# Side-chain replacements in a minibinder against an Oleiphilus response regulatory protein

The target is a response regulatory domain-containing protein from unclassified Oleiphilus.

Target sequence: MNILFVDDDRLIINAIQRNLRDTSWSIDSALSGPEALIKIEQGHYDVIVTDMSMPAMKGDRLLKEVRALDPSITRVILSGYADQSLQLDDAELAHRWLDKPCDAAYLAEVLQEIESERRLL

Starting binder sequence: MKFDKKALRMLKKLKKQSKRLLERAKKDPDALDDVEFFRLQLKKFVREVEEEEKKKKKKGKGDKESELIAELYKEIFKEFEEEYRKLRKKKQ

Backbone model:
């Protein structure tokens, strides 16, 4: 499974890649929404996992663009409690809505569920 | 008032997660990587909360409840960071 992680903090990206290093997953990263969109146009990803809070292009805007470009990509967003009203406004913006902070074990469980669901398609 | 209860629920959940992760890392050094990922996200989140409170105060839109909530997040991170630092010393 090809996963794109999007977060503007390099240390967070390094930490999650380290936590998932022993999986069969291909873990790629982007430091911004625009970088993520470029990678999606140039490559293939099964899942995008984005932070909500990023400078310039927030995660909700990123996922709107991803949905328009390739709706087959499973969309996951990591958001704080203050962002929960966005889920009510556009529940289909993301397939999974995860609370921040999120431990790596829980995130891995969610990704495994997504992998299993995609195999049935 | 519903906002107050929601914010307090999230703070309680955060304290519980923090304690659970730290206890795991005491028993299993391999769990330290999971603690680091959580720690970095918590640090970023607390910084964002502090910045938002500063903006509200500059615009005259601050209130005591949101200031207290922000202080509670800061205290949780402070305690977490202190315990994390102790665990990193032990691993070294």
């Amino acid at each position: 499974m090809n996963i794109l992680f999007v977060d503007d903090d390099r240390l967070i990206i390094n930490a999650i890649q380290r936590n998932l290093r022993d999986t069969s997953w291909s873990i790629d990263s982007a430091l911004s929404g625009p970088e993520a969109l470029i990678k999606i146009e140039q490559g293939h990803y099964d899942v995008i996992v984005t932070d909500m809070s990023m400078p310039a292009m927030k995660g909700d805007r990123l996922l709107k663009e991803v949905r328009a470009l390739d709706p087959s990509i499973t969309r996951v967003i990591l958001s704080g409690y203050a962002d929960q009203s966005l889920q009510l406004d556009d529940a289909e913006l993301a397939h999974r809505w995860l609370d921040k902070p999120c431990d790596a074990a829980y995130l891995a469980e969610v990704l495994q569920e997504i992998e299993s669901e995609r195999r049935l398609l | 008032m519903k906002f107050d209860k929601k914010a307090l629920r999230m703070l309680k959940k955060l304290k519980k997660q923090s304690k659970r992760l730290l206890e795991r890392a005491k028993k299993d050094p391999d769990a330290l990587d999971d603690v680091e990922f959580f720690r970095l996200q918590l640090k970023k989140f607390v910084r964002e909360v502090e910045e938002e409170e500063k903006k509200k105060k500059k615009k005259g839109k601050g209130d005591k409840e949101s200031e207290l909530i922000a202080e509670l997040y800061k205290e949780i991170f402070k305690e977490f960071e202190e315990e994390y630092r102790k665990l990193r010393k032990k691993k070294q």

All structures and outcomes here are computed predictions, and none has been checked by experiment.

## p.Asp34Asn/p.Phe38Tyr

This mutant ranks about level with the starting design, which remains the running best. In the binder's second helix, Asn34 removes a negative charge near target Asp103 but loses hydrogen bonds to target Asn19 and Ala104. Tyr38 covers target Pro101 and Asp103 as phenylalanine does. Binder Asp33 loses its salt bridges, so gains and losses may cancel.

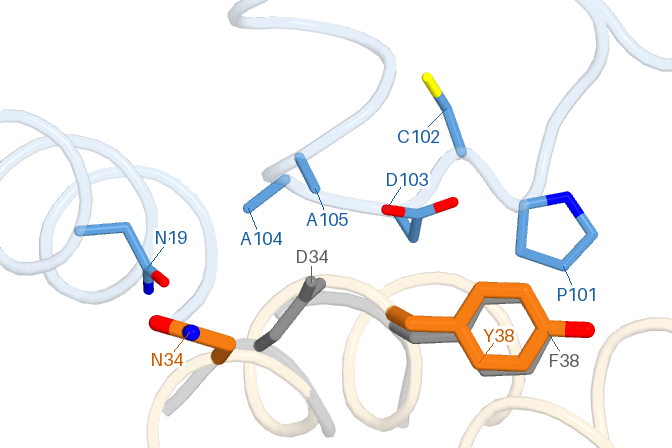
p.Asp34Asn/p.Phe38Tyr near target Asn19, Pro101 and Asp103, with old side chains gray, new ones orange and target residues blue. These views use one predicted model apiece and draw its polar contacts as dashes; some don't hold up in repeat predictions, and the text doesn't count them.

## p.Asp34Asn/p.Gln41Leu/p.Leu42Phe

The calculation favors this mutant, making it the running best. Binder Asn34 now hydrogen-bonds to the backbone of target Ala104 and Ala105. Leu41 trades a hydrogen bond for broader packing that adds target Ile12, Leu78 and Lys100, while Phe42 settles against target Pro101. More nonpolar burial and less repulsion plausibly help, though no single replacement can take the credit.

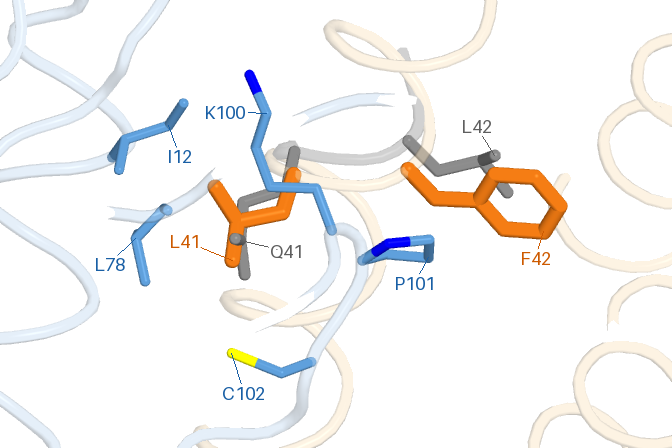
p.Gln41Leu/p.Leu42Phe with target Ile12, Leu78 and Pro101.

## p.Leu14Phe/p.Leu21Ile

These first-helix replacements rank lower than the running best. Binder position 14 still meets target Pro101, and position 21 still meets target Asp103. A hydrogen bond from binder Gln17 to Asp103 disappears, but the contacts otherwise explain little.

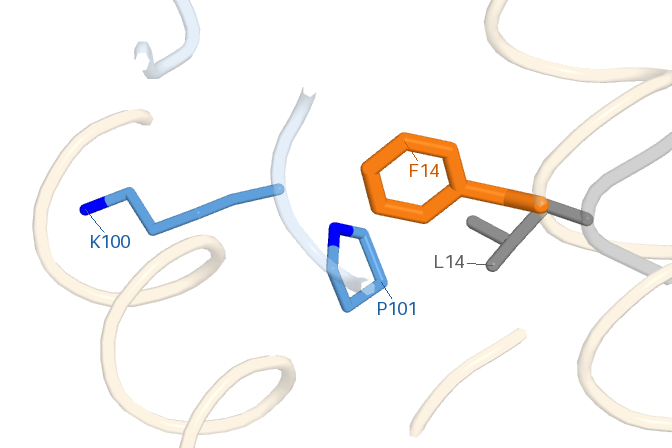
p.Leu14Phe beside target Lys100 and Pro101.

## p.Met10Gln/p.Leu40Ile/p.Lys44Phe

This combination is expected to hurt greatly. Binder Lys44 forms salt bridges with target Asp7, Asp8 and Asp51, whereas phenylalanine lies against target Asp9, Leu11 and Ile12. Leaving the acidic cluster without a positive partner is a likely cost. Binder Ile40 also loosens from Leu11 and Ile12, while Gln10 gains a hydrogen bond to the backbone of target Lys100.

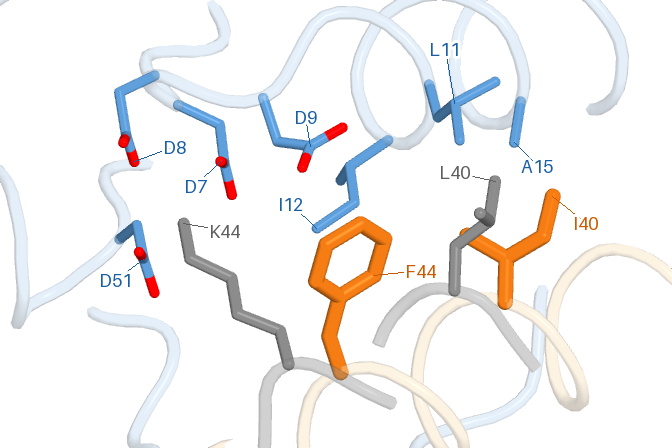
p.Leu40Ile/p.Lys44Phe with target Asp7, Asp8, Leu11, Ile12 and Asp51.

## p.Lys6Arg/p.Leu14Phe/p.Phe38Asp

The mutant ranks far lower. Binder Arg6 adds hydrogen bonds to target Tyr81 and Gln84, and Phe14 stays on target Pro101. However, Asp38 gives up the ring's contacts with target Pro101 and Cys102 and puts a carboxylate against target Asp103, where the like charges probably repel.

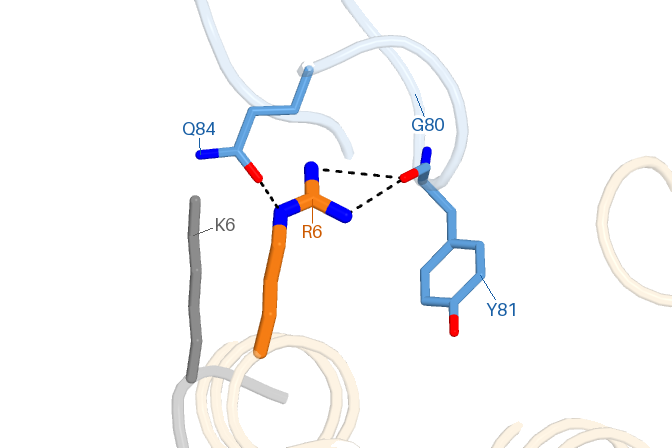
p.Lys6Arg near target Gly80, Tyr81 and Gln84.

## p.Phe37Ala/p.Lys44Ser/p.Glu48Trp

The calculation strongly disfavors this set and cannot place the binder reliably. In the running best, Phe37 fills a nonpolar patch including target Ile12, Ile16 and Leu107, Lys44 pairs with the target's acidic cluster, and Glu48 pairs with target Lys100. Replacing them together probably removes too much of the interface.

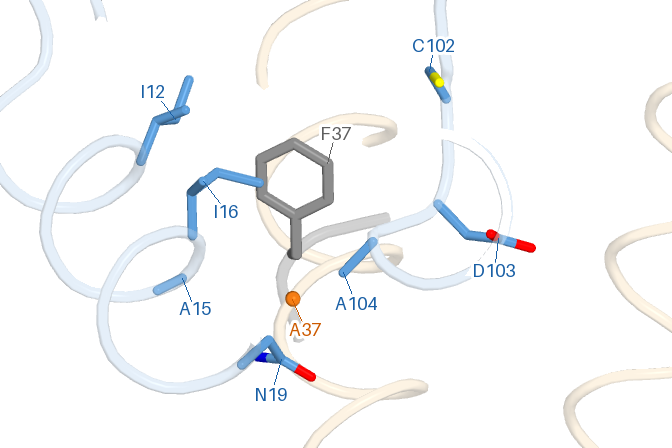
p.Phe37Ala with target Ile12, Ala15, Ile16 and Ala104.

## p.Phe38Ile

On its own, this replacement ranks far lower. Isoleucine touches target Pro101, Cys102 and Asp103 just as phenylalanine does, so the local contacts do not explain the drop. Farther off, binder Val49 and Glu52 lose target Tyr81 and Ala82. A flat ring may fit this loop better than a branched chain.

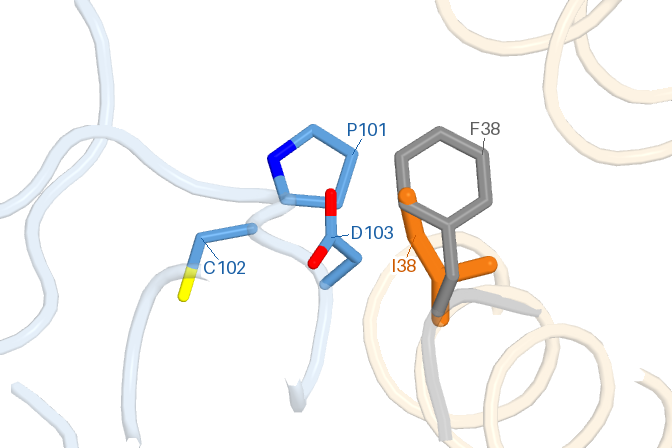
p.Phe38Ile against target Pro101, Cys102 and Asp103.

## p.Asn34Phe/p.Glu48Val

This pair is expected to hurt. Binder Phe34 rests on target Asn19 but cannot supply the amide's hydrogen bonds to the target backbone. Val48 stays against target Ser53 while losing the hydrogen bond to it and the salt bridge to target Lys100. Either loss of polar pairing could contribute.

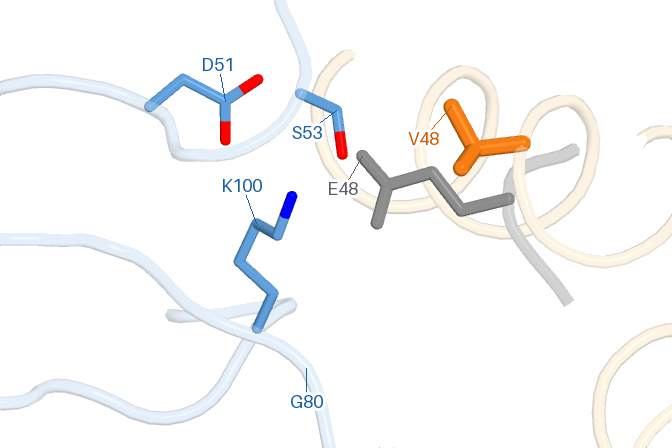
p.Glu48Val among target Asp51, Ser53 and Lys100.

## p.Lys6His/p.Asp33Glu/p.Phe38Ser

Here the ranking falls steeply. Binder His6 keeps contact with target Gln84, but Glu33, despite its unchanged charge, loses the salt bridges to target Arg18 and Arg21. The small Ser38 reaches only target Asp103, which again suggests that this loop needs a broad side chain over it.

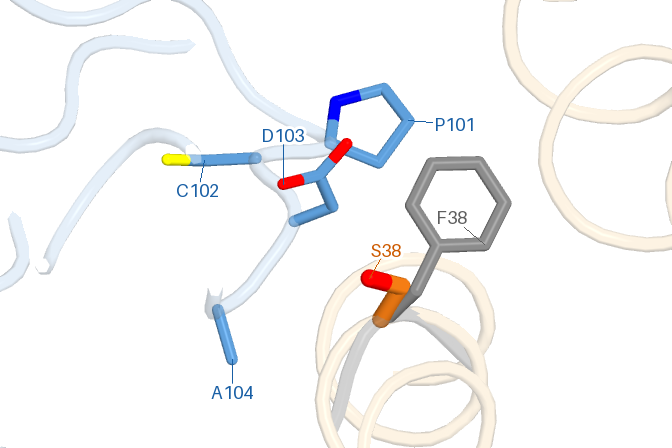
p.Phe38Ser beside target Pro101 through Ala104.

## p.Asn34His/p.Phe37Thr/p.Leu40Phe

This mutant is strongly disfavored. Binder His34 and Thr37 both hydrogen-bond to target Asn19, but the bonds to target Ala104 and Ala105 vanish, as does the ring's packing against target Ile16 and Leu107. Phe40 only grazes the target. The new polar contacts seem a poor exchange for buried nonpolar surface.

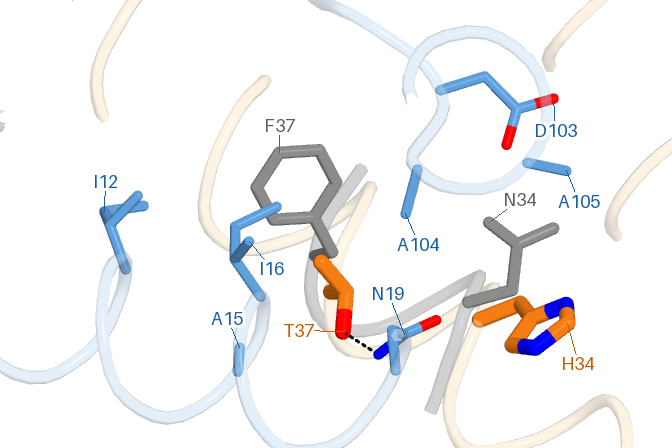
p.Asn34His/p.Phe37Thr with target Ile16, Asn19, Ala104 and Ala105.

## p.Leu40Met/p.Lys44Tyr/p.Glu48Ala

These replacements rank far lower and yield no dependable model of the complex. Tyrosine lacks the charge that binder Lys44 offers the target's aspartates, and alanine cannot replace Glu48's bonds to target Ser53 and Lys100. Lost charge pairing is a plausible cause, though there are no new contacts to inspect.

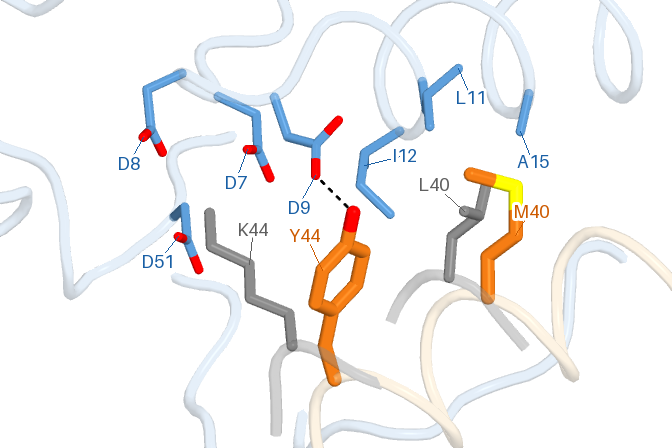
p.Leu40Met/p.Lys44Tyr with target Asp7, Asp8, Leu11, Ile12 and Asp51.

## p.Phe38Tyr

This replacement ranks higher and joins the running best. Tyrosine preserves the ring over target Pro101, Cys102 and Asp103. Binder Asn34 gains a hydrogen bond to Asp103, while binder Arg20 loses its salt bridge there. The first mutant carries both Tyr38 and Asn34 without benefit, so the gain may depend on having Leu41 and Phe42 nearby.

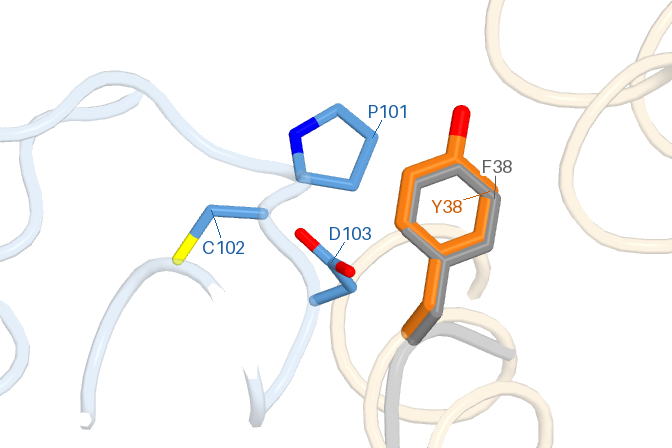
p.Phe38Tyr against target Pro101, Cys102 and Asp103.

## p.Phe45Leu/p.Glu48Gln

The calculation is indifferent to this pair, so the running best stands. Binder Leu45 keeps only target Gly80 of the ring's partners. Gln48 sheds both the like charge near target Asp51 and the salt bridge to target Lys100, and hydrogen-bonds to target Ser53. These effects may offset one another.

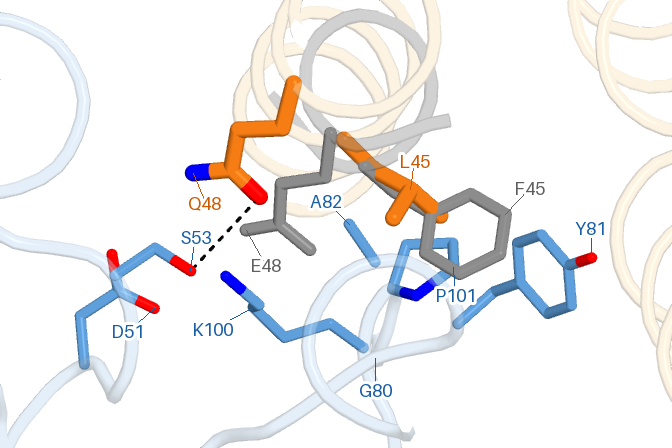
p.Phe45Leu/p.Glu48Gln with target Asp51, Ser53, Gly80, Tyr81 and Lys100.

## p.Leu40Met

Methionine here is expected to hurt. It retains target Leu11 and Ile12 and adds Ala15, yet binder Phe37 loses contact with target Leu107, and binder Val49 with target Tyr81. The longer, more flexible chain may disturb how the helix sits.

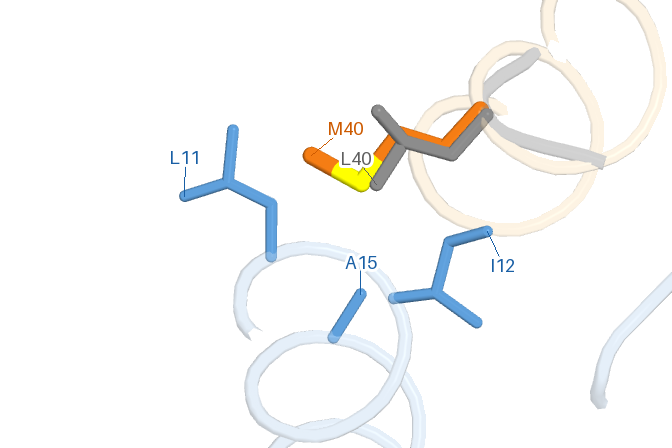
p.Leu40Met near target Leu11, Ile12 and Ala15.

## p.Asn34Phe/p.Leu41Met/p.Phe42Asp

The mutant ranks far below the running best. Binder Met41 keeps leucine's partners, but Phe34 forfeits the hydrogen bonds to target Asp103, Ala104 and Ala105. Asp42 brings a charge against the nonpolar ring of target Pro101, probably shedding water with little in return.

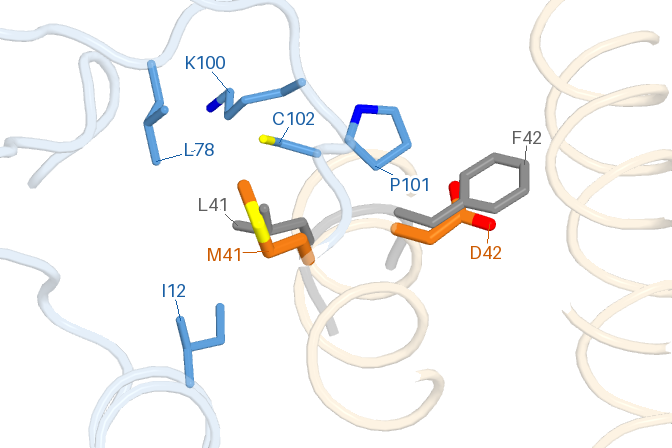
p.Leu41Met/p.Phe42Asp with target Ile12, Leu78 and Pro101.

## p.Leu21Asn/p.Leu40Val/p.Phe45Leu

This set is heavily disfavored. Binder Asn21 only brushes target Asp103, and Leu45 withdraws from target Gly80, Tyr81, Lys100 and Pro101, although Val40 keeps its partners. Binder Asn34 also loses hydrogen bonds. Several modest losses of fit may add up.

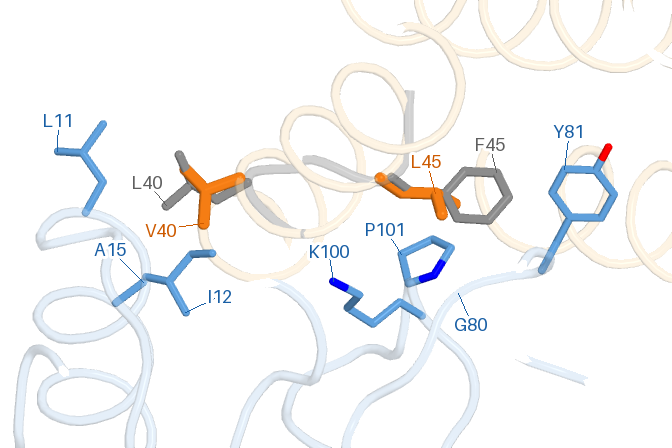
p.Leu40Val/p.Phe45Leu with target Leu11, Ile12, Tyr81 and Pro101.

## p.Ile69Val

The ranking is essentially unchanged, and the replacement is not kept. Ile69, in the binder's third helix, has no lasting contact with the target, and valine merely skims target Tyr81. The position appears peripheral.

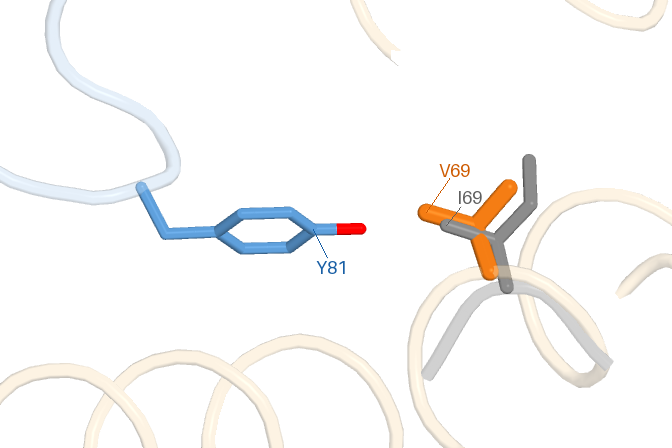
p.Ile69Val near target Tyr81.

## p.Ala7Asp/p.Lys91Tyr

This pair is expected to help and is carried into the running best. Where alanine makes no regular contact, binder Asp7 lies against target Tyr81 and hydrogen-bonds to it. Binder Lys13 also regains a salt bridge with target Asp99. Binder Tyr91 stays off the interface, making Asp7 the likelier contributor, though neither is tested alone.

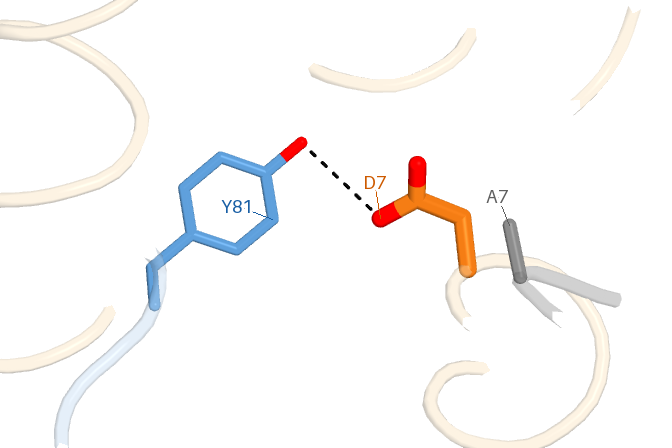
p.Ala7Asp beside target Tyr81.

## p.Asp7Leu/p.Leu21Gly/p.Tyr38Arg

Together these rank far lower. Binder Leu7 loses the hydrogen bond to target Tyr81, and Gly21 leaves target Asp103 and may weaken its own helix. Arg38 forms a salt bridge with Asp103, but its contact with target Cys102 goes, as does binder Asn34's bond to Asp103. The added charge pair apparently cannot cover these losses.

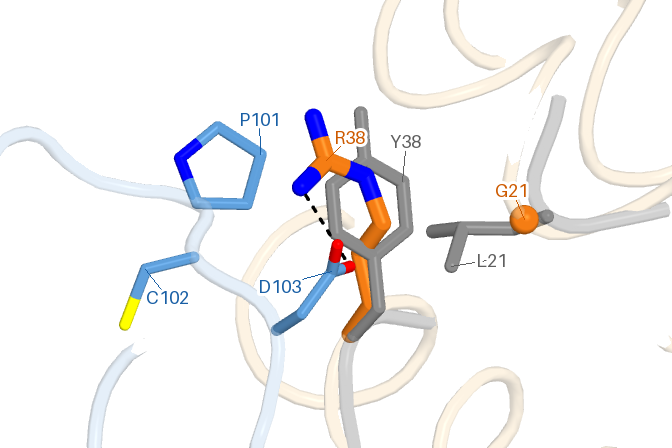
p.Leu21Gly/p.Tyr38Arg with target Pro101, Cys102 and Asp103.

## p.Ala7Asp/p.Asp34Asn/p.Phe38Tyr/p.Gln41Leu/p.Leu42Phe/p.Lys91Tyr

These accumulated replacements give the best design overall, which ranks far higher than the start and has a confidently predicted interface.

Final binder sequence: MKFDKKDLRMLKKLKKQSKRLLERAKKDPDALDNVEFYRLLFKKFVREVEEEEKKKKKKGKGDKESELIAELYKEIFKEFEEEYRKLRKKYQ

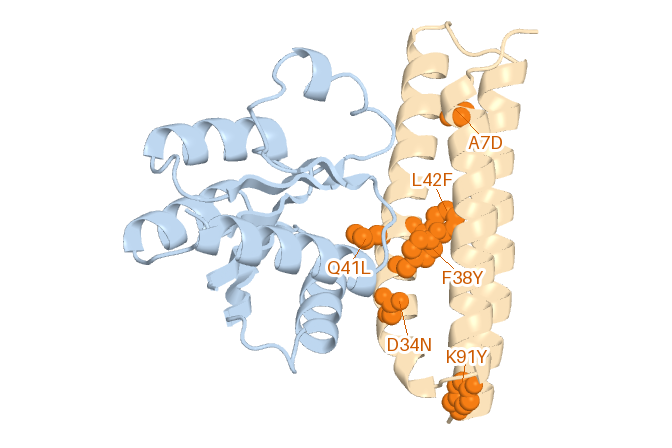
The final complex, with the target pale blue, the binder pale orange and side chains that differ from the start as orange spheres.

## What the predictions favor against this target

The binder's second helix carries most of the modelled interface. The predictions favor a nonpolar center, with Phe37 against target Ala15, Ile16 and Leu107, Leu40 on target Leu11 and Ile12, and Leu41 and Phe42 around target Pro101. Single replacements give the clearest evidence: position 38 does best with an aromatic ring, especially tyrosine, and position 40 prefers leucine to methionine.

Around that center, the favored designs have matched polar groups. Binder Lys44 meets target Asp7, Asp8 and Asp51, and binder Asp33 meets target Arg18 and Arg21. A neutral amide at binder position 34 bonds to target Asp103 through Ala105, and aspartate at binder position 7 bonds to target Tyr81. Binder Phe45 and Glu48 tolerate a joint change to leucine and glutamine.

The calculation disfavors every mutant that removes binder Lys44's charge, takes the ring from position 37 or 38, or puts a ring at position 34, although most of these carry other replacements too. New contacts elsewhere do not rescue any of them.